Shaping a minibinder for a DUF3775 protein

A tryptophan on one of the target's helices offers its broad, flat ring to the binder, with acidic side chains close by. The target is a DUF3775 domain-containing protein from Ectothiorhodospiraceae, and the binder is a 63-residue chain with a short strand and three helices. Every structure and binding outcome here is a computer prediction, with nothing measured in the lab.

Target sequence: MLQISPNLVCWFISHVREFHAQEDVMLPDEPDHQNETWIDEALEEHADNVVYLELKNTVEELEPELQANMVALMWLGRGDYSEDEWDLALEEAKSNWTPRTADYLLATPMGADYLAEGLAMLGHSCEDD

Starting binder: MKRVSLDELAEVAARAEEEMIEELERRGVSRREIARRSFPAMLGVKSGLYYFIAFAARAYRRR

Folding the sequences together gives this model.
């Protein structure tokens, strides 16, 4: 049974998509075998982005159990678990929870799409998608 | 220097991530084991945004 509000997850999905659509990174044209200080510069350029901070803070303010709901949704949508294995996915996410859950979600390239698919598998849809 | 949207980087990185998962599956590591290991692994990185950008940029340059 999904315990986190579907509306909150939908909010997260839409804001990740907005962040990805509006932001860009300057990539060096040359191989980066030497160092990657440009990644630090890109991070600093985006680290105080209002949408990014809202995403991170909103997840971090949730109770750990609700954060685990988001991780399990993402795993469901990615295909790691099937729909009838929701309880199993959720228990695994709770067992492995860390305070870096927001970072895990935001590090996942297609995290928004996986969350949306996980919601759909459980019978919820995001109308503002 | 080339300007690339996070949207494009995410799509390229997602393809690279799936290829990595498929390779691990061929070697006998289940998707669940990969998920179980990757979640706490974030404790060892600077931030999720840093990881995303670094991974995506490397995947982008290989294509």
């Amino acid at each position: 049974m999904l315990q986190i509000s579907p509306n909150l997850v939908c909010w997260f999905i839409s804001h990740v998509r907005e962040f990805h659509a509006q932001e860009d990174v300057m990539l060096p044209d040359e191989p980066d075998h030497q160092n990657e200080t440009w990644i630090d510069e890109a991070l600093e350029e985006h680290a105080d982005n209002v949408v990014y901070l809202e995403l991170k803070n909103t997840v971090e303010e949730l109770e750990p159990e609700l954060q685990a709901n988001m991780v399990a949704l993402m795993w469901l949508g990615r295909g790691d678990y099937s729909e009838d294995e929701w309880d199993l996915a959720l228990e695994e996410a709770k067992s492995n929870w860390t305070p870096r859950t927001a970072d895990y979600l935001l590090a996942t390239p297609m995290g928004a799409d996986y969350l949306a698919e996980g919601l759909a598998m459980l019978g919820h849809s995001c109308e503002d998608d | 220097m080339k300007r690339v949207s996070l949207d494009e980087l995410a799509e390229v990185a997602a393809r690279a991530e799936e290829e990595m998962i498929e390779e691990l599956e061929r070697r006998g590591v289940s998707r669940r084991e990969i998920a179980r290991r990757s979640f706490p692994a974030m404790l060892g990185v600077k931030s999720g945004l840093y990881y995303f950008i670094a991974f995506a940029a490397r995947a982008y340059r290989r294509r």

At the start, the binder's strand pairs with the target's strand at Val25 and Leu27. Its first helix runs past target His20 and Pro109, its second crosses that tryptophan, Trp75, and its third reaches toward target Trp38. Each design mutates the current lead, initially this starting binder, and mutated residues are always the binder's.

1. How does a design with Lys2 to Met and Phe39 to Leu compare with the current lead? Predicted binding is roughly level, so neither mutation is kept. Position 2 hydrogen-bonds to target Leu27 through its backbone, which methionine does just as well. In the second helix, Leu39 still touches target Val71, Trp75, Asn96 and Tyr104 but loses the ring's reach to Ala93, Trp97 and Thr101. That extra reach appears dispensable here.

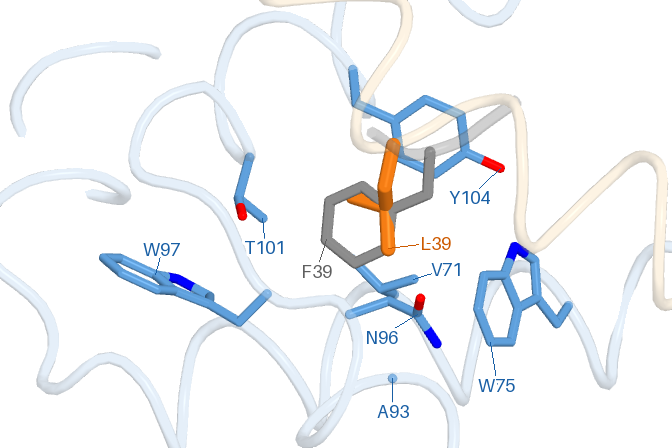
Phe39 to Leu near target Val71, Trp75, Asn96 and Tyr104, with the old side chain gray, the new one orange and target residues blue. In every panel, a dashed line is a polar contact in that particular model; only those that persist from model to model count as bonds in the text.

2. Is Met42 to Phe likely to gain or lose affinity? Probably neither: predicted affinity holds, and the lead stays. The ring lies against target Asp103, Tyr104 and Ala107, as methionine does, although the backbone hydrogen bond to target Arg100 disappears. This spot on the second helix seems to accept either large nonpolar side chain.

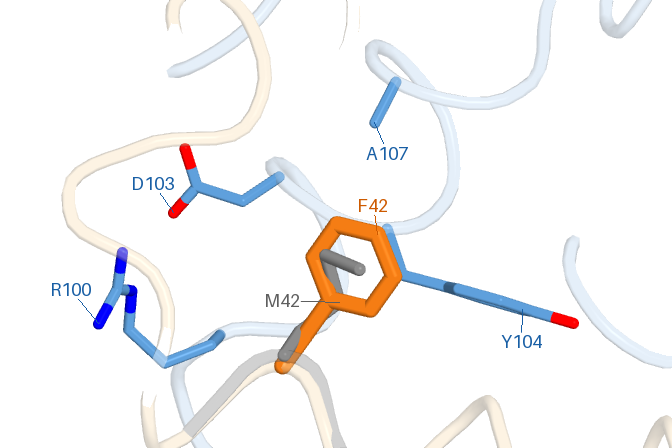
Met42 to Phe beside target Arg100, Asp103, Tyr104 and Ala107.

3. Would Ser5 to Asn with Arg32 to Glu cost the binder some binding? Yes, the prediction is weaker, and both are dropped. Asn5, on the strand, adds hydrogen bonds to target Asp24 and nearby backbone. Glu32, in the second helix, still touches target Tyr81 but loses arginine's salt bridge to Glu85 and hydrogen bond to the Asp80 backbone. Placing an acid among acids is the likely problem, though the mutations are not separated.

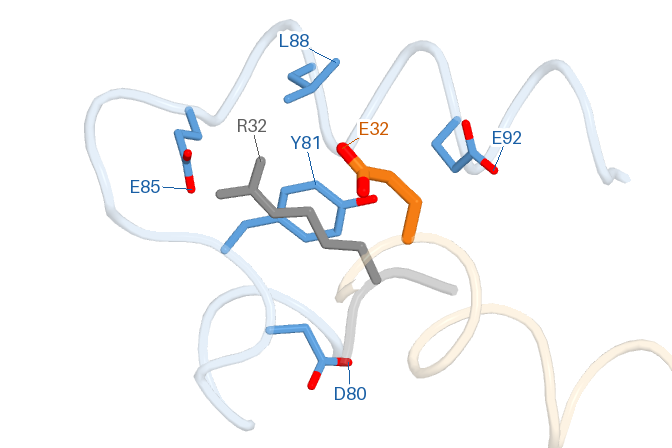
Arg32 to Glu among target Asp80, Tyr81, Glu85 and Glu92.

4. Is the combination of Phe39 to Leu, Pro40 to Ser and Ser47 to Asn enhancing, neutral or detrimental? It is predicted to enhance affinity, and all three enter the lead. Leu39 rests against target Trp75, Asn96 and Tyr104. Ser40 has no stable partner, and Asn47, in a loop, only grazes the target. Removing a proline may relax the second helix, but the contacts do not explain the gain or single out a mutation.

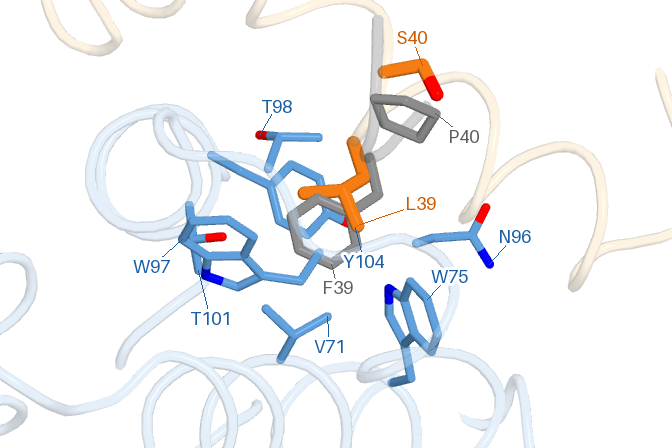
Phe39 to Leu and Pro40 to Ser near target Trp75, Asn96, Thr98 and Tyr104.

5. What happens with Ala10 to Leu, Arg36 to Lys and Ile53 to Lys? Modelled binding weakens, so the lead is unchanged. Leu10 reaches from the first helix to target His20 and Pro109, and Lys36 preserves arginine's contact with target Asn96. Lys53, in the third helix, keeps target Val25 and adds target Leu43. A charge between those greasy side chains could be costly, though any of the mutations may contribute.

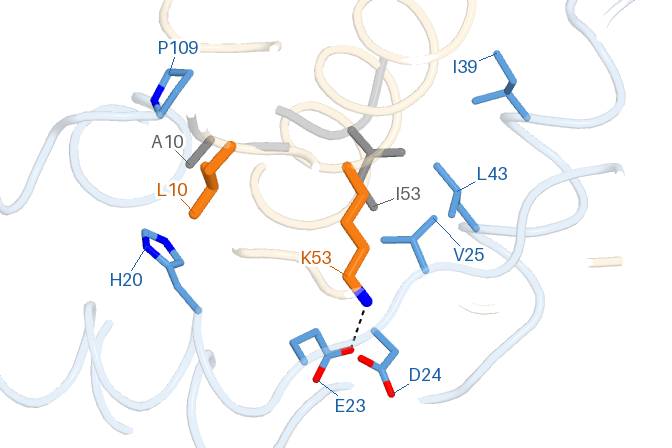
Ile53 to Lys and Ala10 to Leu near target His20, Val25, Leu43 and Pro109.

6. Where does a design with Ala35 to Trp, Met42 to Leu and Arg58 to Asn stand against the current lead? Far behind in predicted binding, and it is discarded. Trp35 spreads beyond alanine's contact with target Trp75 to Glu92 and Asn96. Leu42 loses target Ala107, and Asn58, in the third helix, gives up a salt bridge to target Glu36. Crowding at position 35 is plausible, but those losses could also matter.

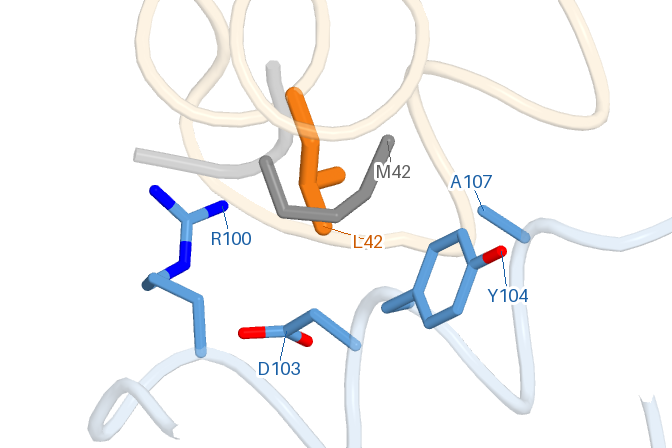
Met42 to Leu beside target Arg100, Asp103, Tyr104 and Ala107.

7. Should Arg32 to Lys raise or lower affinity? The prediction hardly moves, and arginine stays. Lysine reproduces the salt bridge to target Glu85, the hydrogen bond to the Asp80 backbone and the contact with Tyr81. Together with design 3, this suggests that the acidic patch cares more about positive charge than about which residue supplies it.

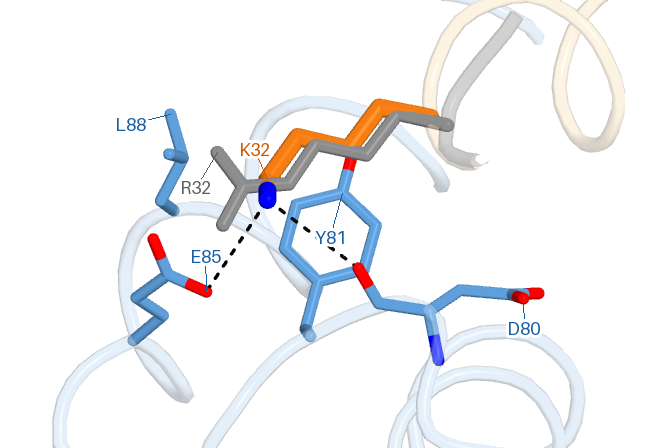
Arg32 to Lys facing target Asp80, Tyr81 and Glu85.

8. Is it true that Ala10 to Ser with Phe52 to Met would sacrifice binding? True, the predicted loss is large, and neither is kept. Ser10 now touches target Pro109, which alanine only brushes. Met52, in the third helix, also meets Pro109 but loses phenylalanine's contact with target Ala107. A flexible chain may cover this nonpolar patch less well than a flat ring, though serine could share the blame.

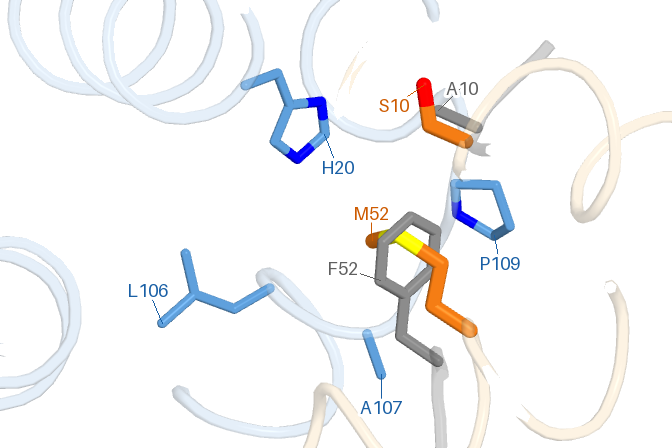
Phe52 to Met and Ala10 to Ser near target His20, Ala107 and Pro109.

9. Do Met1 to Trp and Ala35 to Met together help, hurt or make no difference? They hurt predicted affinity badly and are dropped. Trp1 keeps the N-terminal contacts with target Met26 through Asp29 and adds Trp38. Met35 extends past target Trp75 to Asp80 and Tyr81, while binder Arg31 loses its hydrogen bond to the target's Arg78 backbone. As in design 6, extra bulk at 35 may disturb the second helix, although it is never tested alone.

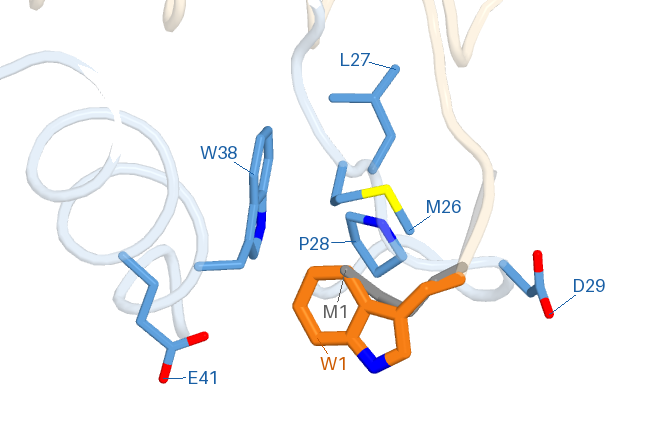
Met1 to Trp near target Met26, Leu27, Pro28 and Trp38.

10. What does Phe52 to His do to binding? It weakens in the model, so phenylalanine stays. Histidine touches the same target residues, Ala107 and Pro109, so lost partners do not explain the result. Its ring is smaller and more polar, which probably suits that nonpolar surface less well. The methionine in design 8 also fits a preference for a hydrophobic ring.

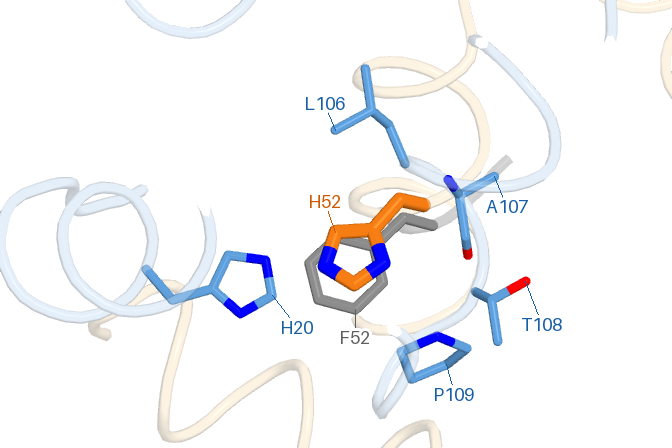
Phe52 to His beside target Ala107 and Pro109.

11. How do Leu39 to Pro and Val45 to Glu measure up to the current lead? The pair falls behind in computed binding and is not kept. Pro39 retains target Trp75 and Tyr104 but loses Asn96, and proline can strain a helix. Glu45, in the loop that follows, forms no salt bridge with target Arg100 and loses valine's backbone hydrogen bond to it. Either change could be responsible.

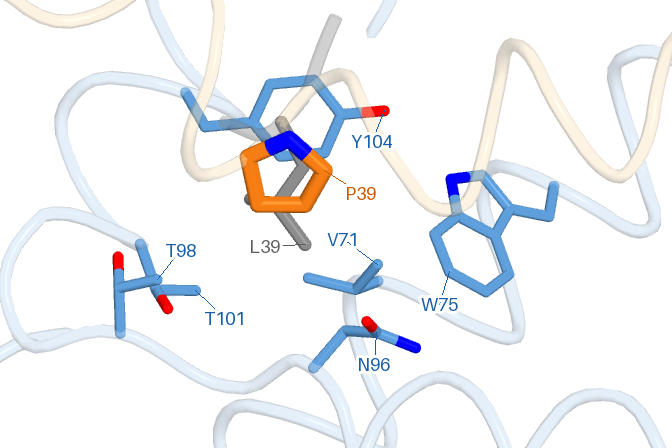
Leu39 to Pro near target Trp75, Asn96 and Tyr104.

12. Are Ala14 to Pro and Leu39 to Phe likely to add affinity or take it away? They are predicted to take a great deal away, and the lead stands. Phe39 regains target Val71, Trp97 and Thr101. Pro14 still touches target Met110, but binder Leu9 loses target Val25. Since the two residues at 39 fare similarly in design 1, proline distorting the first helix is the stronger suspect.

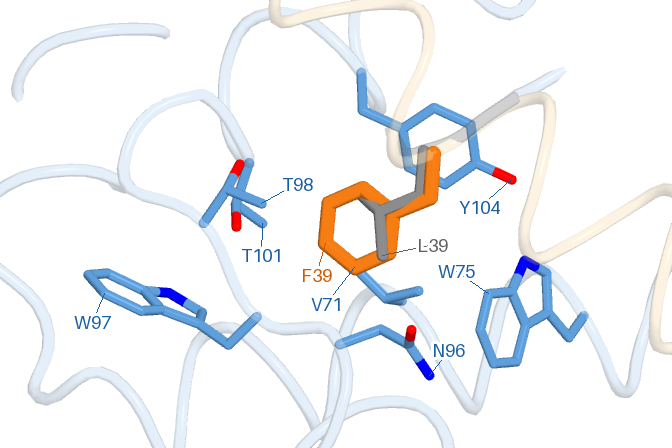
Leu39 to Phe among target Val71, Trp75, Trp97, Thr101 and Tyr104.

13. Would Arg36 to Tyr cost binding? Yes, the modelled loss is large, so arginine stays. Tyrosine still meets target Asn96, but farther along the second helix Leu39 loses target Trp75, and Met42 loses target Ala107 and its hydrogen bond to Arg100. The stiff ring may unseat the helix, and the mutation also removes a positive charge near target Glu92.

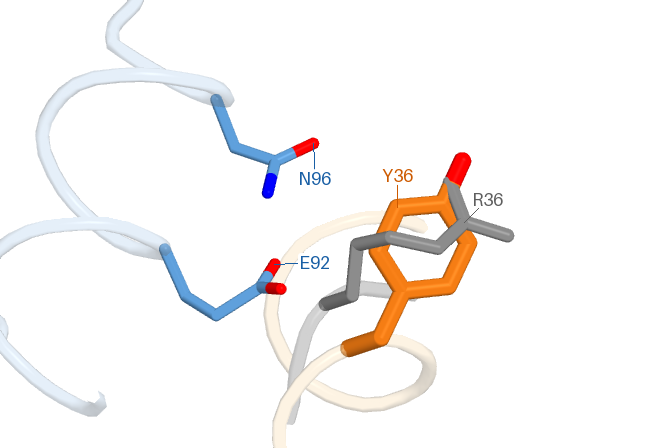
Arg36 to Tyr beside target Glu92 and Asn96.

14. Is Leu9 to Phe with Ala14 to Tyr favorable, neutral or unfavorable? Unfavorable for predicted affinity, and both are dropped. In the first helix, Phe9 adds target Leu27 to leucine's contact with Val25, while Tyr14 touches target Met110 as alanine does. Binder Arg61 loses target Pro31. The larger rings may crowd the interface, but the contacts give no clear cause.

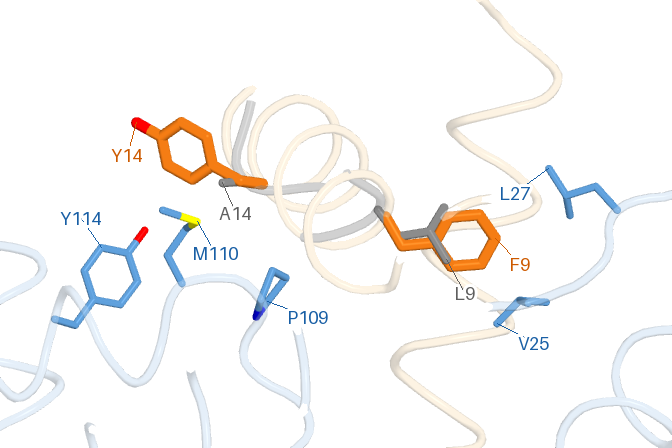
Leu9 to Phe and Ala14 to Tyr near target Val25, Leu27, Pro109 and Met110.

15. What happens if we go with Lys2 to Met and Arg61 to Leu? Predicted binding improves, and both join the lead. Met2 keeps the backbone pairing with target Leu27 and touches Asp29. Near the end of the third helix, Arg61 meets only target Pro31, whereas leucine nestles among Leu27, Pro28, Pro31 and Trp38. Filling that hydrophobic cluster is an appealing explanation, though leucine is not tested without Met2.

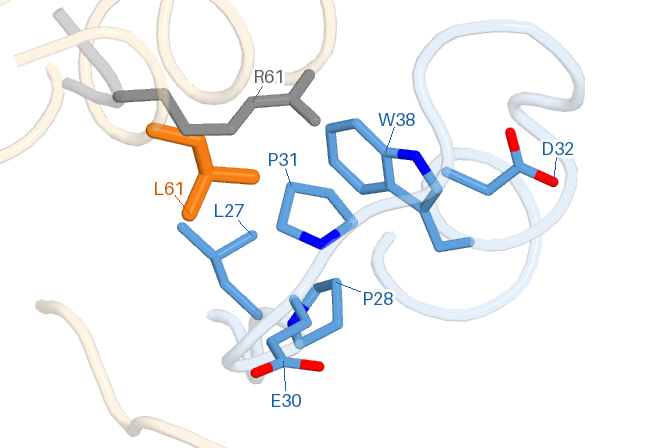
Arg61 to Leu among target Leu27, Pro28, Pro31 and Trp38.

16. How does Tyr50 to Leu stack up against the current lead? It comes out ahead in predicted binding and becomes the new lead. Early in the third helix, tyrosine touches target Leu43, while leucine also reaches His46 and Ala47. This mutation is made alone, so it earns the credit. The compact, branched side chain probably fits that target helix more snugly.

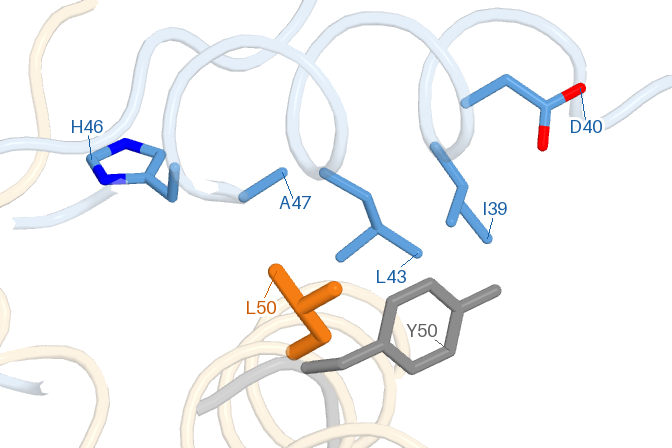
Tyr50 to Leu against target Leu43, His46 and Ala47.

17. Should we expect Arg62 to His to gain or lose affinity? Neither, as the prediction is about the same, and the lead stays. Histidine settles against target His33, which arginine only skims, while binder Arg58 fits less closely against target Glu36. This position, next to the C-terminus, seems too peripheral for the swap to matter.

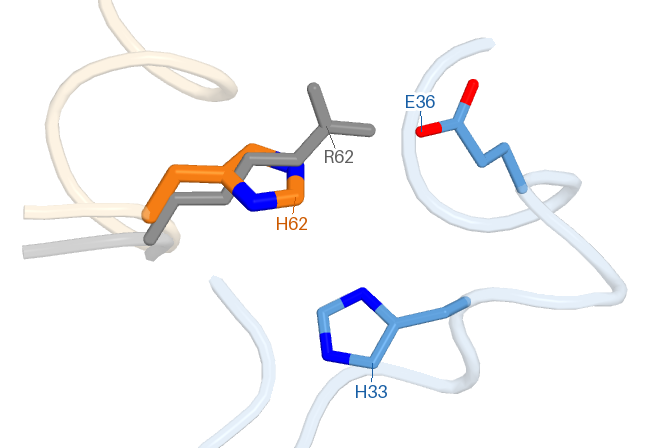
Arg62 to His near target His33 and Glu36.

18. Would Arg3 to Asn, Glu17 to Gln and Arg32 to Val weaken binding? Yes, sharply in the prediction, and all are dropped. The model cannot place this binder reliably, so its new contacts are unknown. In the lead, Arg3 forms a salt bridge with target Asp24, Glu17 touches target Pro109, and Arg32 pairs with target Glu85. Removing both arginines from their acidic partners is a plausible cause.

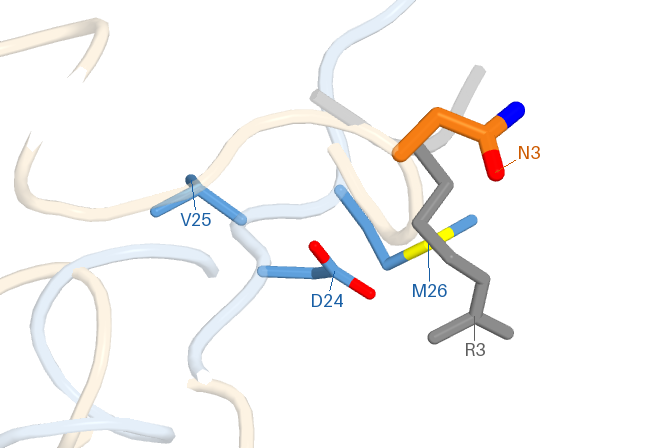
Arg3 to Asn near target Asp24, Val25 and Met26, with the variant laid onto the earlier design's pose.

19. Do Asp7 to Ala, Ala14 to Tyr and Arg58 to Ser enhance affinity, reduce it or leave it alone? Predicted affinity is roughly unchanged, and none is kept. Ala7 preserves the contact and backbone hydrogen bond with target His20, and Tyr14 still meets target Met110. Ser58 loses target Ile39 and the salt bridge to Glu36. Unless effects cancel, that bridge is expendable and Tyr14 is tolerated, pointing toward Phe9 as the trouble in design 14.

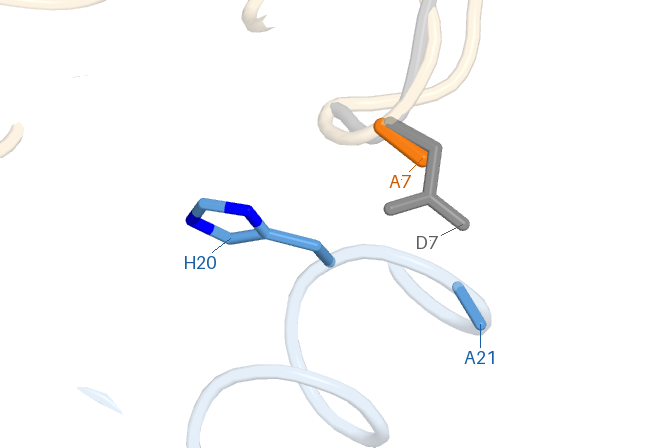
Asp7 to Ala beside target His20 and Ala21.

The best overall is design 16, with a confidently modelled interface and predicted binding far better than the starting binder's. It carries Lys2 to Met, Phe39 to Leu, Pro40 to Ser, Ser47 to Asn, Tyr50 to Leu and Arg61 to Leu.

Final binder: MMRVSLDELAEVAARAEEEMIEELERRGVSRREIARRSLSAMLGVKNGLLYFIAFAARAYLRR

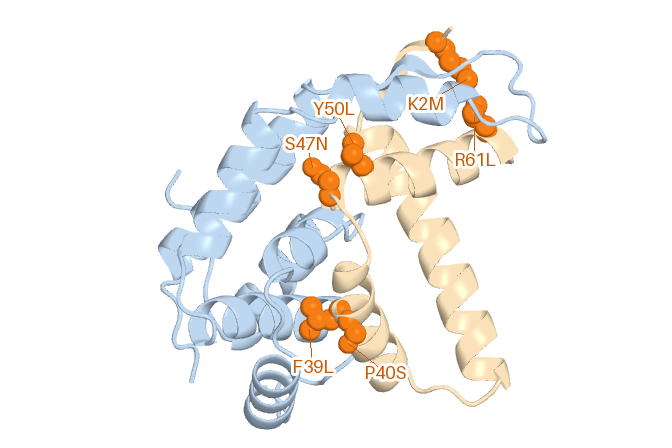
The final complex, with the target pale blue, the binder pale orange and side chains that differ from the start as orange spheres.

So what does this target want? The predictions favor a binder that pairs its strand with target Val25 and Leu27 and presents well-fitted hydrophobic side chains from its third helix. The clearest cases are leucine at 50, against target Leu43, His46 and Ala47, and phenylalanine at 52, over target Pro109. Leucine at 61 also appears to suit the cluster around target Trp38.

Along the second helix, the predictions favor a positive charge at 32 for target Glu85 and arginine at 36, which forms a salt bridge with target Glu92 in the final model. Leucine or phenylalanine serves at 39, beside target Trp75, and methionine or phenylalanine at 42. Arg3, facing target Asp24, looks worth keeping, while positions 7, 58 and 62 seem more forgiving.

The predictions argue against tyrosine at 36 and histidine at 52. With less certainty, since these come bundled with other mutations, they also discourage bulk at 35, a charge at 53, an acid at 32 and proline at 14 or 39. Touching more of the target is not enough, and the favored side chains appear to be those that fit without disturbing their neighbors.